# Shaping a nanobody against ribosome-binding factor A

Our target is ribosome-binding factor A from Mycoplasmatota: MYNIVMNQISLRKKENQVQHLVASILMHDITNVNIQEPVVMDVKLSSDLSYLKVFVTLSGNEQKGIIALNNSALYVRKILAKSLDWRKVPEVKFYLDEVTENGSRIDQILREIQNQK

Our starting nanobody, numbered sequentially along its chain: QVQLVESGGGLVQTGGSLRLSCAASGRTSSLFAMGWFRQAPGKEREFVSSILVKAGFAFYANSVKGRFTISRDNAKNTVYLQMNSLKAEDTAVYYCAAVSEIYGPFPSPSQYAYWGQGTQVTVSS

Here is the predicted structure of the unmutated complex.
Amino acid sequence: MYNIVMNQISLRKKENQVQHLVASILMHDITNVNIQEPVVMDVKLSSDLSYLKVFVTLSGNEQKGIIALNNSALYVRKILAKSLDWRKVPEVKFYLDEVTENGSRIDQILREIQNQK
Amino acid sequence: QVQLVESGGGLVQTGGSLRLSCAASGRTSSLFAMGWFRQAPGKEREFVSSILVKAGFAFYANSVKGRFTISRDNAKNTVYLQMNSLKAEDTAVYYCAAVSEIYGPFPSPSQYAYWGQGTQVTVSS
């Protein structure tokens, strides 16, 4: 029980770290014209650190944009591997954040307001 | 422990250029990021730029993109901030900052554990 709680805390810290790092990389170093205004909405890091799902929104050109983002995934992983001192560096894959497009983002926003985080 | 020493501040005219240096000493091998913040009188400390120590990947505040360039000298544990096309709004004390791990937003000063004493940059017309 204690080890399960500590592993979840450690995993969430790693998720926060990598979310902010990937967001910064996308904002500053993606030059592909097919990738329009990418915003990282959430990440999911597998507990064994094997893979990282990155959920993004794009302001347009979503089909070509998500393909172009995934073509950059190895470049993003290279920056992660050089920057992080993790035992394992995850494979990276980008997904469109369809929850936001279907209104489920509203529930997340309301929760954040209630927490006043 | 990591100690940071800034240098290179001074007085410069609008449109001019200035290069800041930040030398890190101590236990620098574990550093994840180094960067620059600035603080004008009566304002909160604001993010300027940072660089990932090992990867060399750089981040910039929107207000300085295209005018400022952060770089790192691999041999000296020193980061530089090249400031071009300076404006009066760039007048501030510039602080070097560093951290071994970031778990939150890169622009937030609370994510950085080590700080220099600052160097004054004054831009006059």

Everything I say about structures and binding comes from computational prediction, not measurement.

## 1. A55S+A58T+P105S

After A55S+A58T+P105S, predicted binding is reduced, so the starting design remains our baseline. There, binder Ala55 rests against target Lys82, Ala58 grazes target His28, and Pro105 meets target His20. All three gain a hydroxyl, which can be costly to bury. But this candidate has no reliable placement, and we cannot single out a mutation.

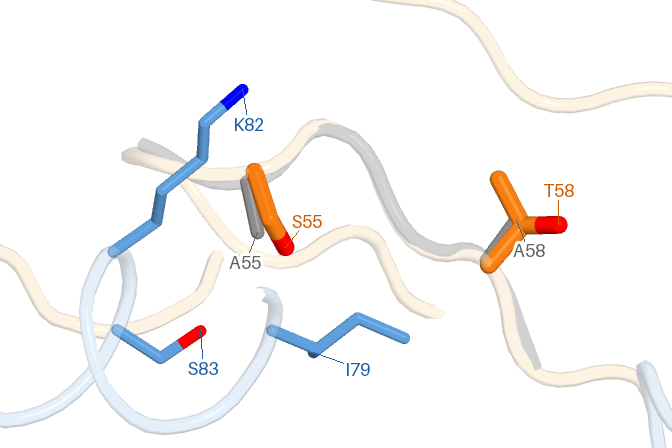
A55S and A58T on the earlier pose, with old side chains gray, new ones orange, and target Ile79, Lys82 and Ser83 blue. Here and below, any dashes link polar atoms that lie close in one sampled model; the text counts only contacts that most of the models share.

## 2. G104N

The predicted affinity with G104N trails that of the baseline. Gly104, in the binder's CDR3 loop, just brushes target His20; with asparagine, the binding geometry is uncertain. Perhaps the loop needs glycine's small size or backbone freedom.

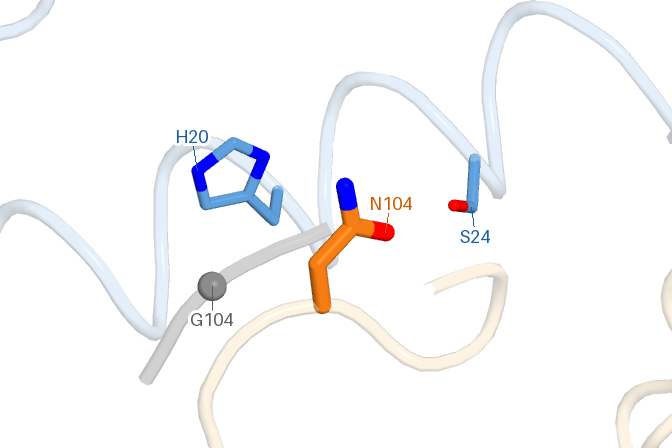
G104N on the earlier pose, beside target His20 and Ser24.

## 3. P107D

With P107D in place, predicted binding rises, and we have a new baseline. Pro107 in CDR3 makes no lasting contact, whereas aspartate sits against target His28 and hydrogen-bonds to it. A carboxylate is a good acceptor for histidine's ring NH, which may explain the gain. Elsewhere, binder Phe57 picks up target Tyr75, and binder Pro105 lets go of target His20.

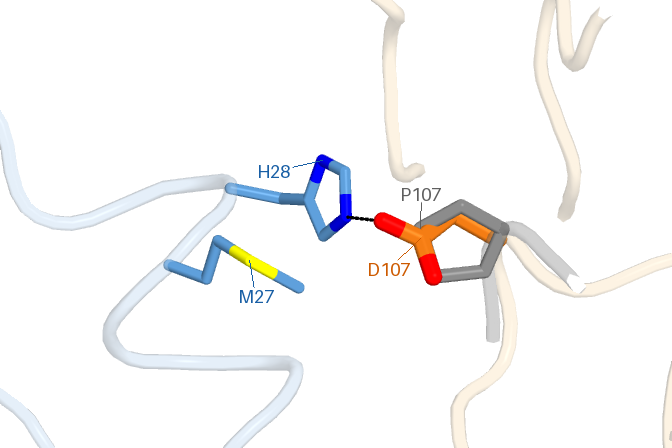
P107D beside target Met27 and His28, with the old binder laid onto the new pose.

## 4. L52H

For the L52H candidate, computed affinity falls sharply relative to the baseline. Leu52, in CDR2, lightly touches target Leu21, Ile79 and Ser83. Histidine yields no convincing complex, possibly because a polar ring suits these largely oily surroundings poorly.

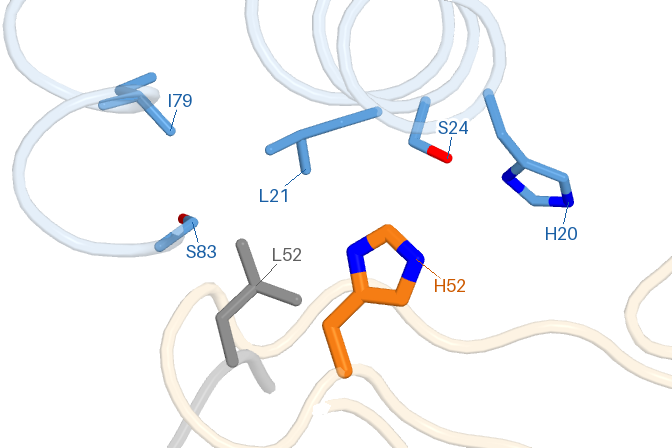
L52H among target His20, Leu21, Ser24, Ile79 and Ser83.

## 5. F57I+F59N

Now the binder receives F57I+F59N, and what follows is a severe impairment of predicted binding. In the baseline's CDR2, Phe57 lies across target Ile25, Asp29, Tyr75 and Ile79, while Phe59 covers target Ser24 and His28. Losing both rings probably strips away useful packing, although the candidate cannot be placed well enough to tell.

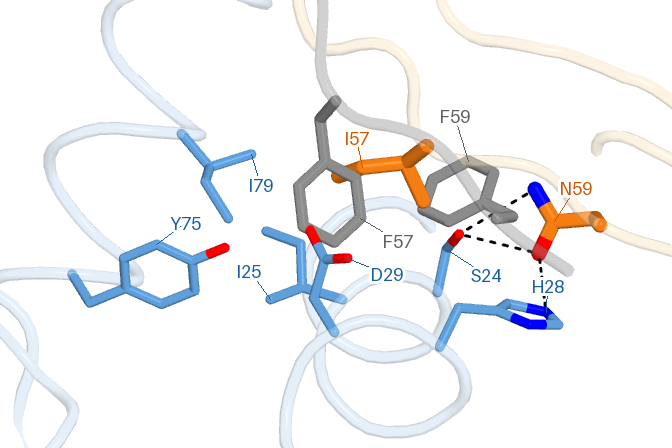
F57I and F59N with target Ser24, Ile25, His28, Asp29, Tyr75 and Ile79.

## 6. F32W+V99A+D107F

After F32W+V99A+D107F, modelled binding is greatly reduced. In the baseline, Phe32 of CDR1 leans on target Ser83, Val99 has no regular partner, and Asp107 hydrogen-bonds to target His28. A phenylalanine side chain cannot supply that bond, and tryptophan adds bulk. Without a dependable structure, both are only suspects.

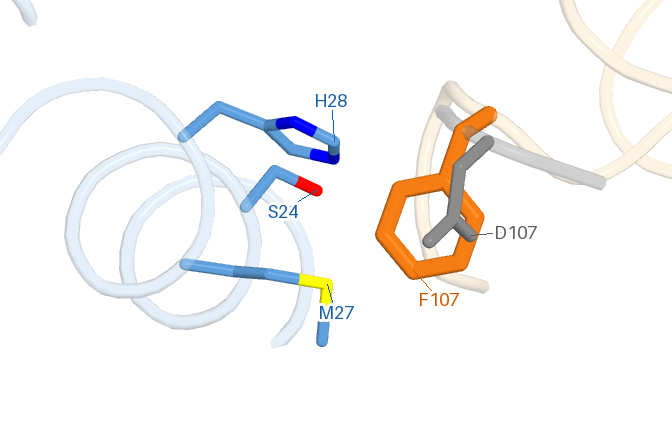
D107F beside target Ser24, Met27 and His28.

## 7. G104Y

The affinity expected from G104Y trails the baseline's by a wide margin. Glycine's glancing contact with target His20 gives way to an unsettled complex. Both asparagine and tyrosine fare poorly here, which suggests that this spot in the loop has little tolerance for a side chain.

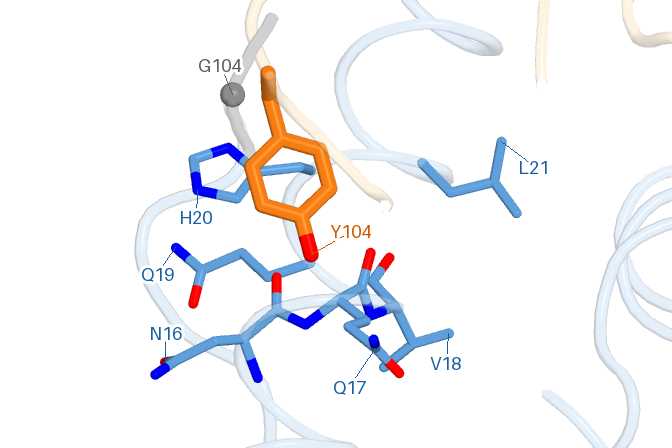
G104Y on the earlier pose, alongside target Asn16 through Leu21.

## 8. F32V+F59M

With F32V+F59M in place, predicted binding rises strongly, and both join P107D in the baseline. Binder Val32 only skims target Ser83, where phenylalanine presses against it. Binder Met59 keeps target His28 but gives up Ser24.

So why the gain? Elsewhere, binder Lys54, Ala55 and Pro105 now engage target Lys82, Ile79 and His20, respectively, though binder Phe57 loses target Tyr75. A smaller valine and a flexible methionine may let the loops settle better, but we cannot divide the credit.

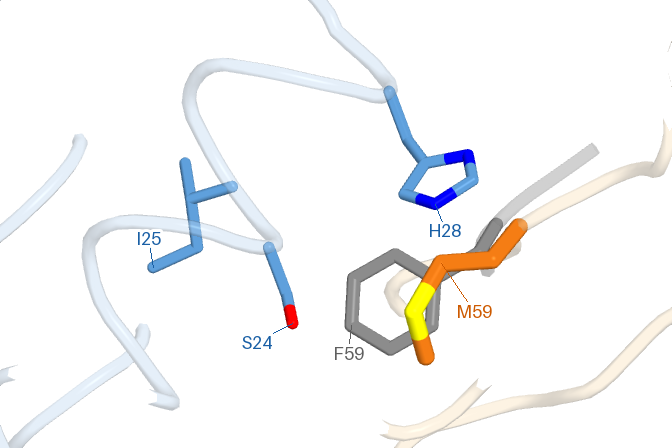
F59M beside target Ser24, Ile25 and His28.

## 9. F57R+Y103D+D107I

For F57R+Y103D+D107I, computed affinity falls far below the baseline. By now, binder Phe57 spans target Ser24, Ile25, His28, Asp29 and Ile79. Binder Tyr103 grazes target Asn16 and His20, and binder Asp107 merely brushes target Met27. No trustworthy arrangement emerges for the candidate. Putting arginine's charge against two isoleucines is one plausible cost.

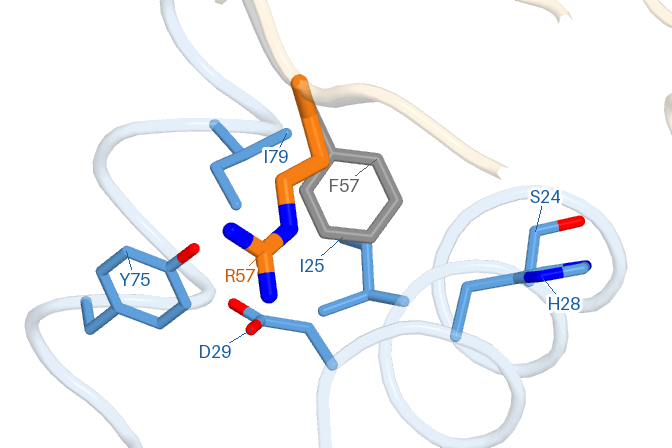
F57R on the earlier pose, with target Ile25, His28, Asp29 and Ile79.

## 10. Y103Q

The binder receives Y103Q, with essentially no net effect on predicted binding, so the baseline keeps tyrosine. That ring only skims target Asn16 and His20, and glutamine skims His20 alone. Apparently an aromatic ring adds little at this edge.

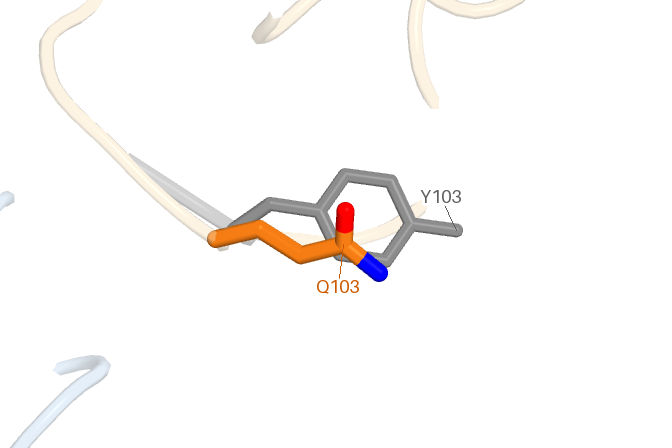
Y103Q, with no target residue close enough to be drawn.

## 11. L52Y+K54Y+F106L

After L52Y+K54Y+F106L, expected binding is much reduced. The baseline's Leu52 and Phe106 both press on target Leu21, and its Lys54 lies against target Lys82. Tyrosines might crowd CDR2 while leucine underfills the space beside CDR3, but the new contacts are too uncertain to read.

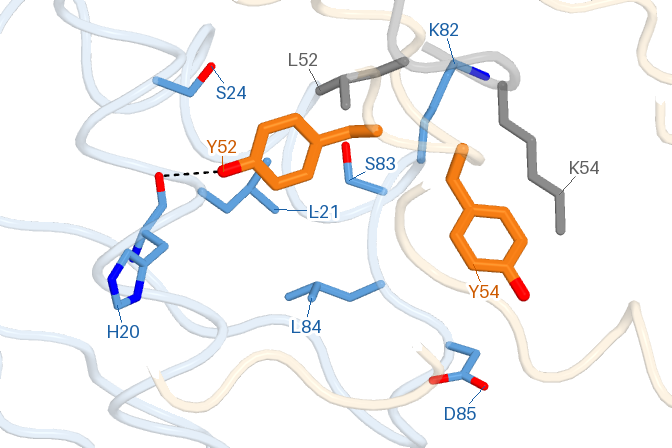
L52Y and K54Y with target residues including Leu21, Lys82 and Ser83.

## 12. F106L

The predicted affinity with F106L alone lags far behind the baseline's. Leucine touches target Ser24 and forms a backbone hydrogen bond to it, but phenylalanine's contact with target Leu21 disappears. Binder Ile102 also loses target Gln17. The likely lesson is that a new hydrogen bond need not repay lost hydrophobic packing.

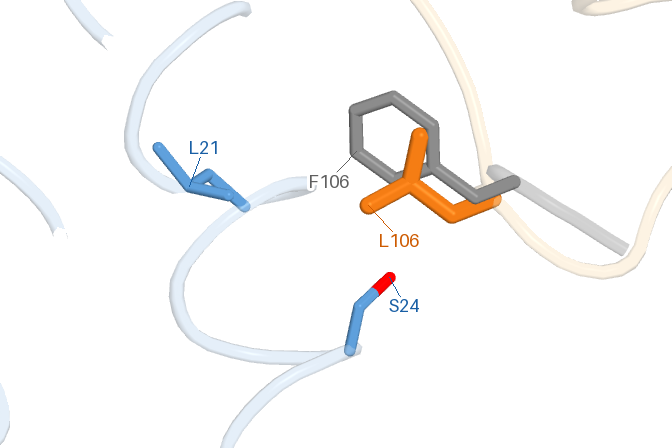
F106L beside target Leu21 and Ser24.

## 13. K54G+F57Q+Y103S

With K54G+F57Q+Y103S in place, modelled binding falls steeply. The binder gives up the lysine against target Lys82, the ring across target Ile25 and Ile79, and a peripheral tyrosine. It finds no clear seat on the target. I suspect polar glutamine is a poor substitute for Phe57, though that mutation is not isolated.

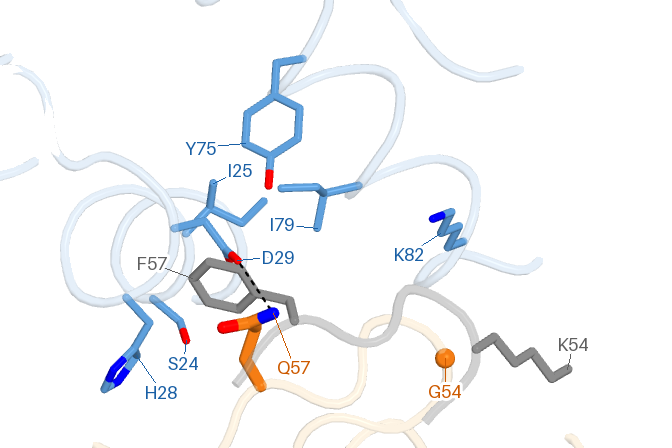
F57Q and K54G with target residues including Ile25, His28, Ile79 and Lys82.

## 14. F57G+I102L+P105I

For F57G+I102L+P105I, predicted affinity drops far beneath the baseline. Glycine removes binder Phe57's whole side chain from the patch around target Ile25. The other mutations alter binder Ile102, against target Gln17 and Leu21, and binder Pro105, against target His20. The resulting complex is poorly defined, so the missing ring is a likely but unproven cause.

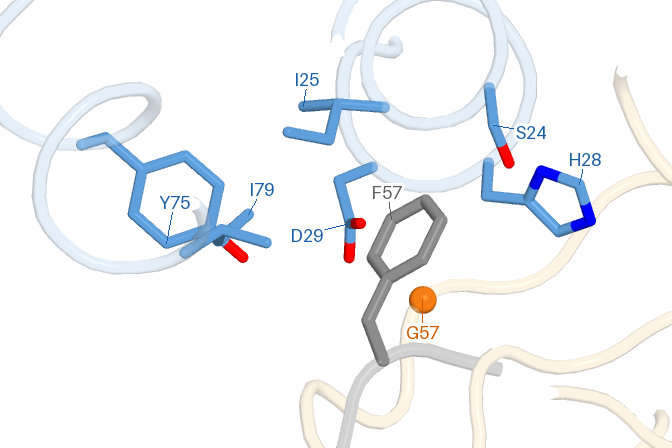
F57G with target Ser24, Ile25, His28, Asp29, Tyr75 and Ile79.

## 15. Y103Q+P105I+Q111A

The binder receives Y103Q+P105I+Q111A, and predicted binding is enhanced, making this the baseline. Binder Ile105 trades proline's contact with target His20 for target Ala23 and Met27, natural partners for a branched hydrocarbon. Binder Gln103 just grazes target His20, and binder position 111 has no stable contact before or after.

Elsewhere, the binder's framework Phe47 reaches target His28, its Phe106 gains a backbone hydrogen bond to target Ser24, and its Lys54 leaves target Lys82. Since Y103Q alone is neutral, P105I is an appealing explanation, but the gain belongs to the trio.

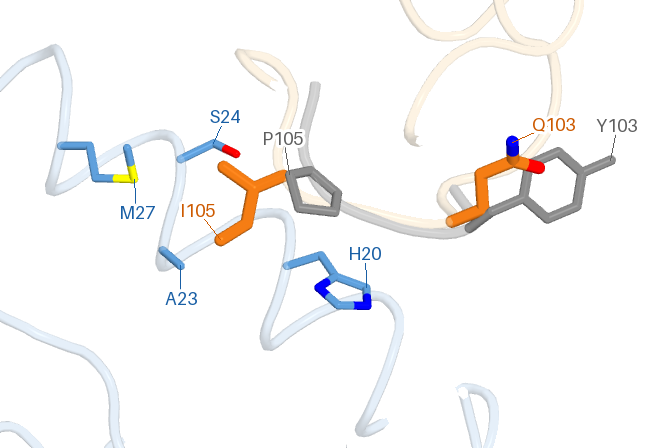
P105I and Y103Q with target His20, Ala23, Ser24 and Met27.

## What this target wants

Our best design carries F32V+F59M+Y103Q+P105I+P107D+Q111A. It has a confidently modelled interface and is predicted to bind far better than the start.

Here is its sequence: QVQLVESGGGLVQTGGSLRLSCAASGRTSSLVAMGWFRQAPGKEREFVSSILVKAGFAMYANSVKGRFTISRDNAKNTVYLQMNSLKAEDTAVYYCAAVSEIQGIFDSPSAYAYWGQGTQVTVSS

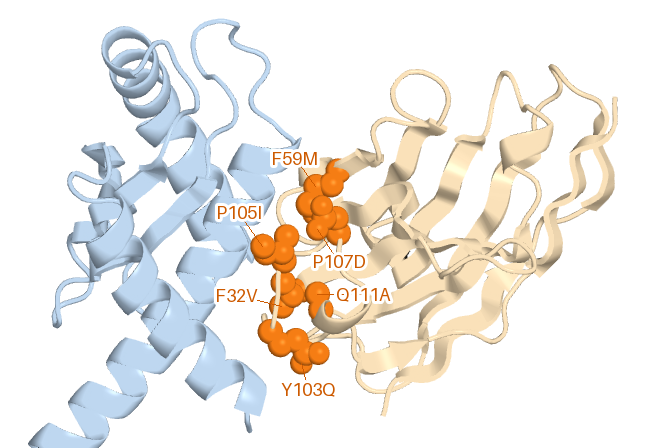
The whole final complex, with the target pale blue, the binder pale orange, and side chains that differ from the start as orange spheres.

So what should you take home? The predictions favor hydrophobic coverage of this mostly helical site. In CDR2, that means aromatic Phe57 across target Ile25, His28, Asp29 and Ile79, with small Ala55 against target Ile79 and Lys82. Around target Leu21, it means binder Leu52, Ile102 and aromatic Phe106. Binder Ile105 extends the coverage to target Ala23 and Met27.

Target His28 is another hub, meeting binder Phe47 and Met59 and hydrogen-bonding to the backbone of binder Tyr60. Acidic binder Glu101 forms a salt bridge with target Lys13. The predictions also favor the binder's Val32 and Met59 as a pair, and its Asp107, although that residue's early hydrogen bond does not persist. Binder position 103 accepts tyrosine or glutamine.

On the binder, they argue against enlarging Gly104, putting histidine at 52 or trimming Phe106 to leucine. And every candidate that replaces Phe57, always alongside other mutations, is predicted to bind far worse, so the safer choice is to keep that ring.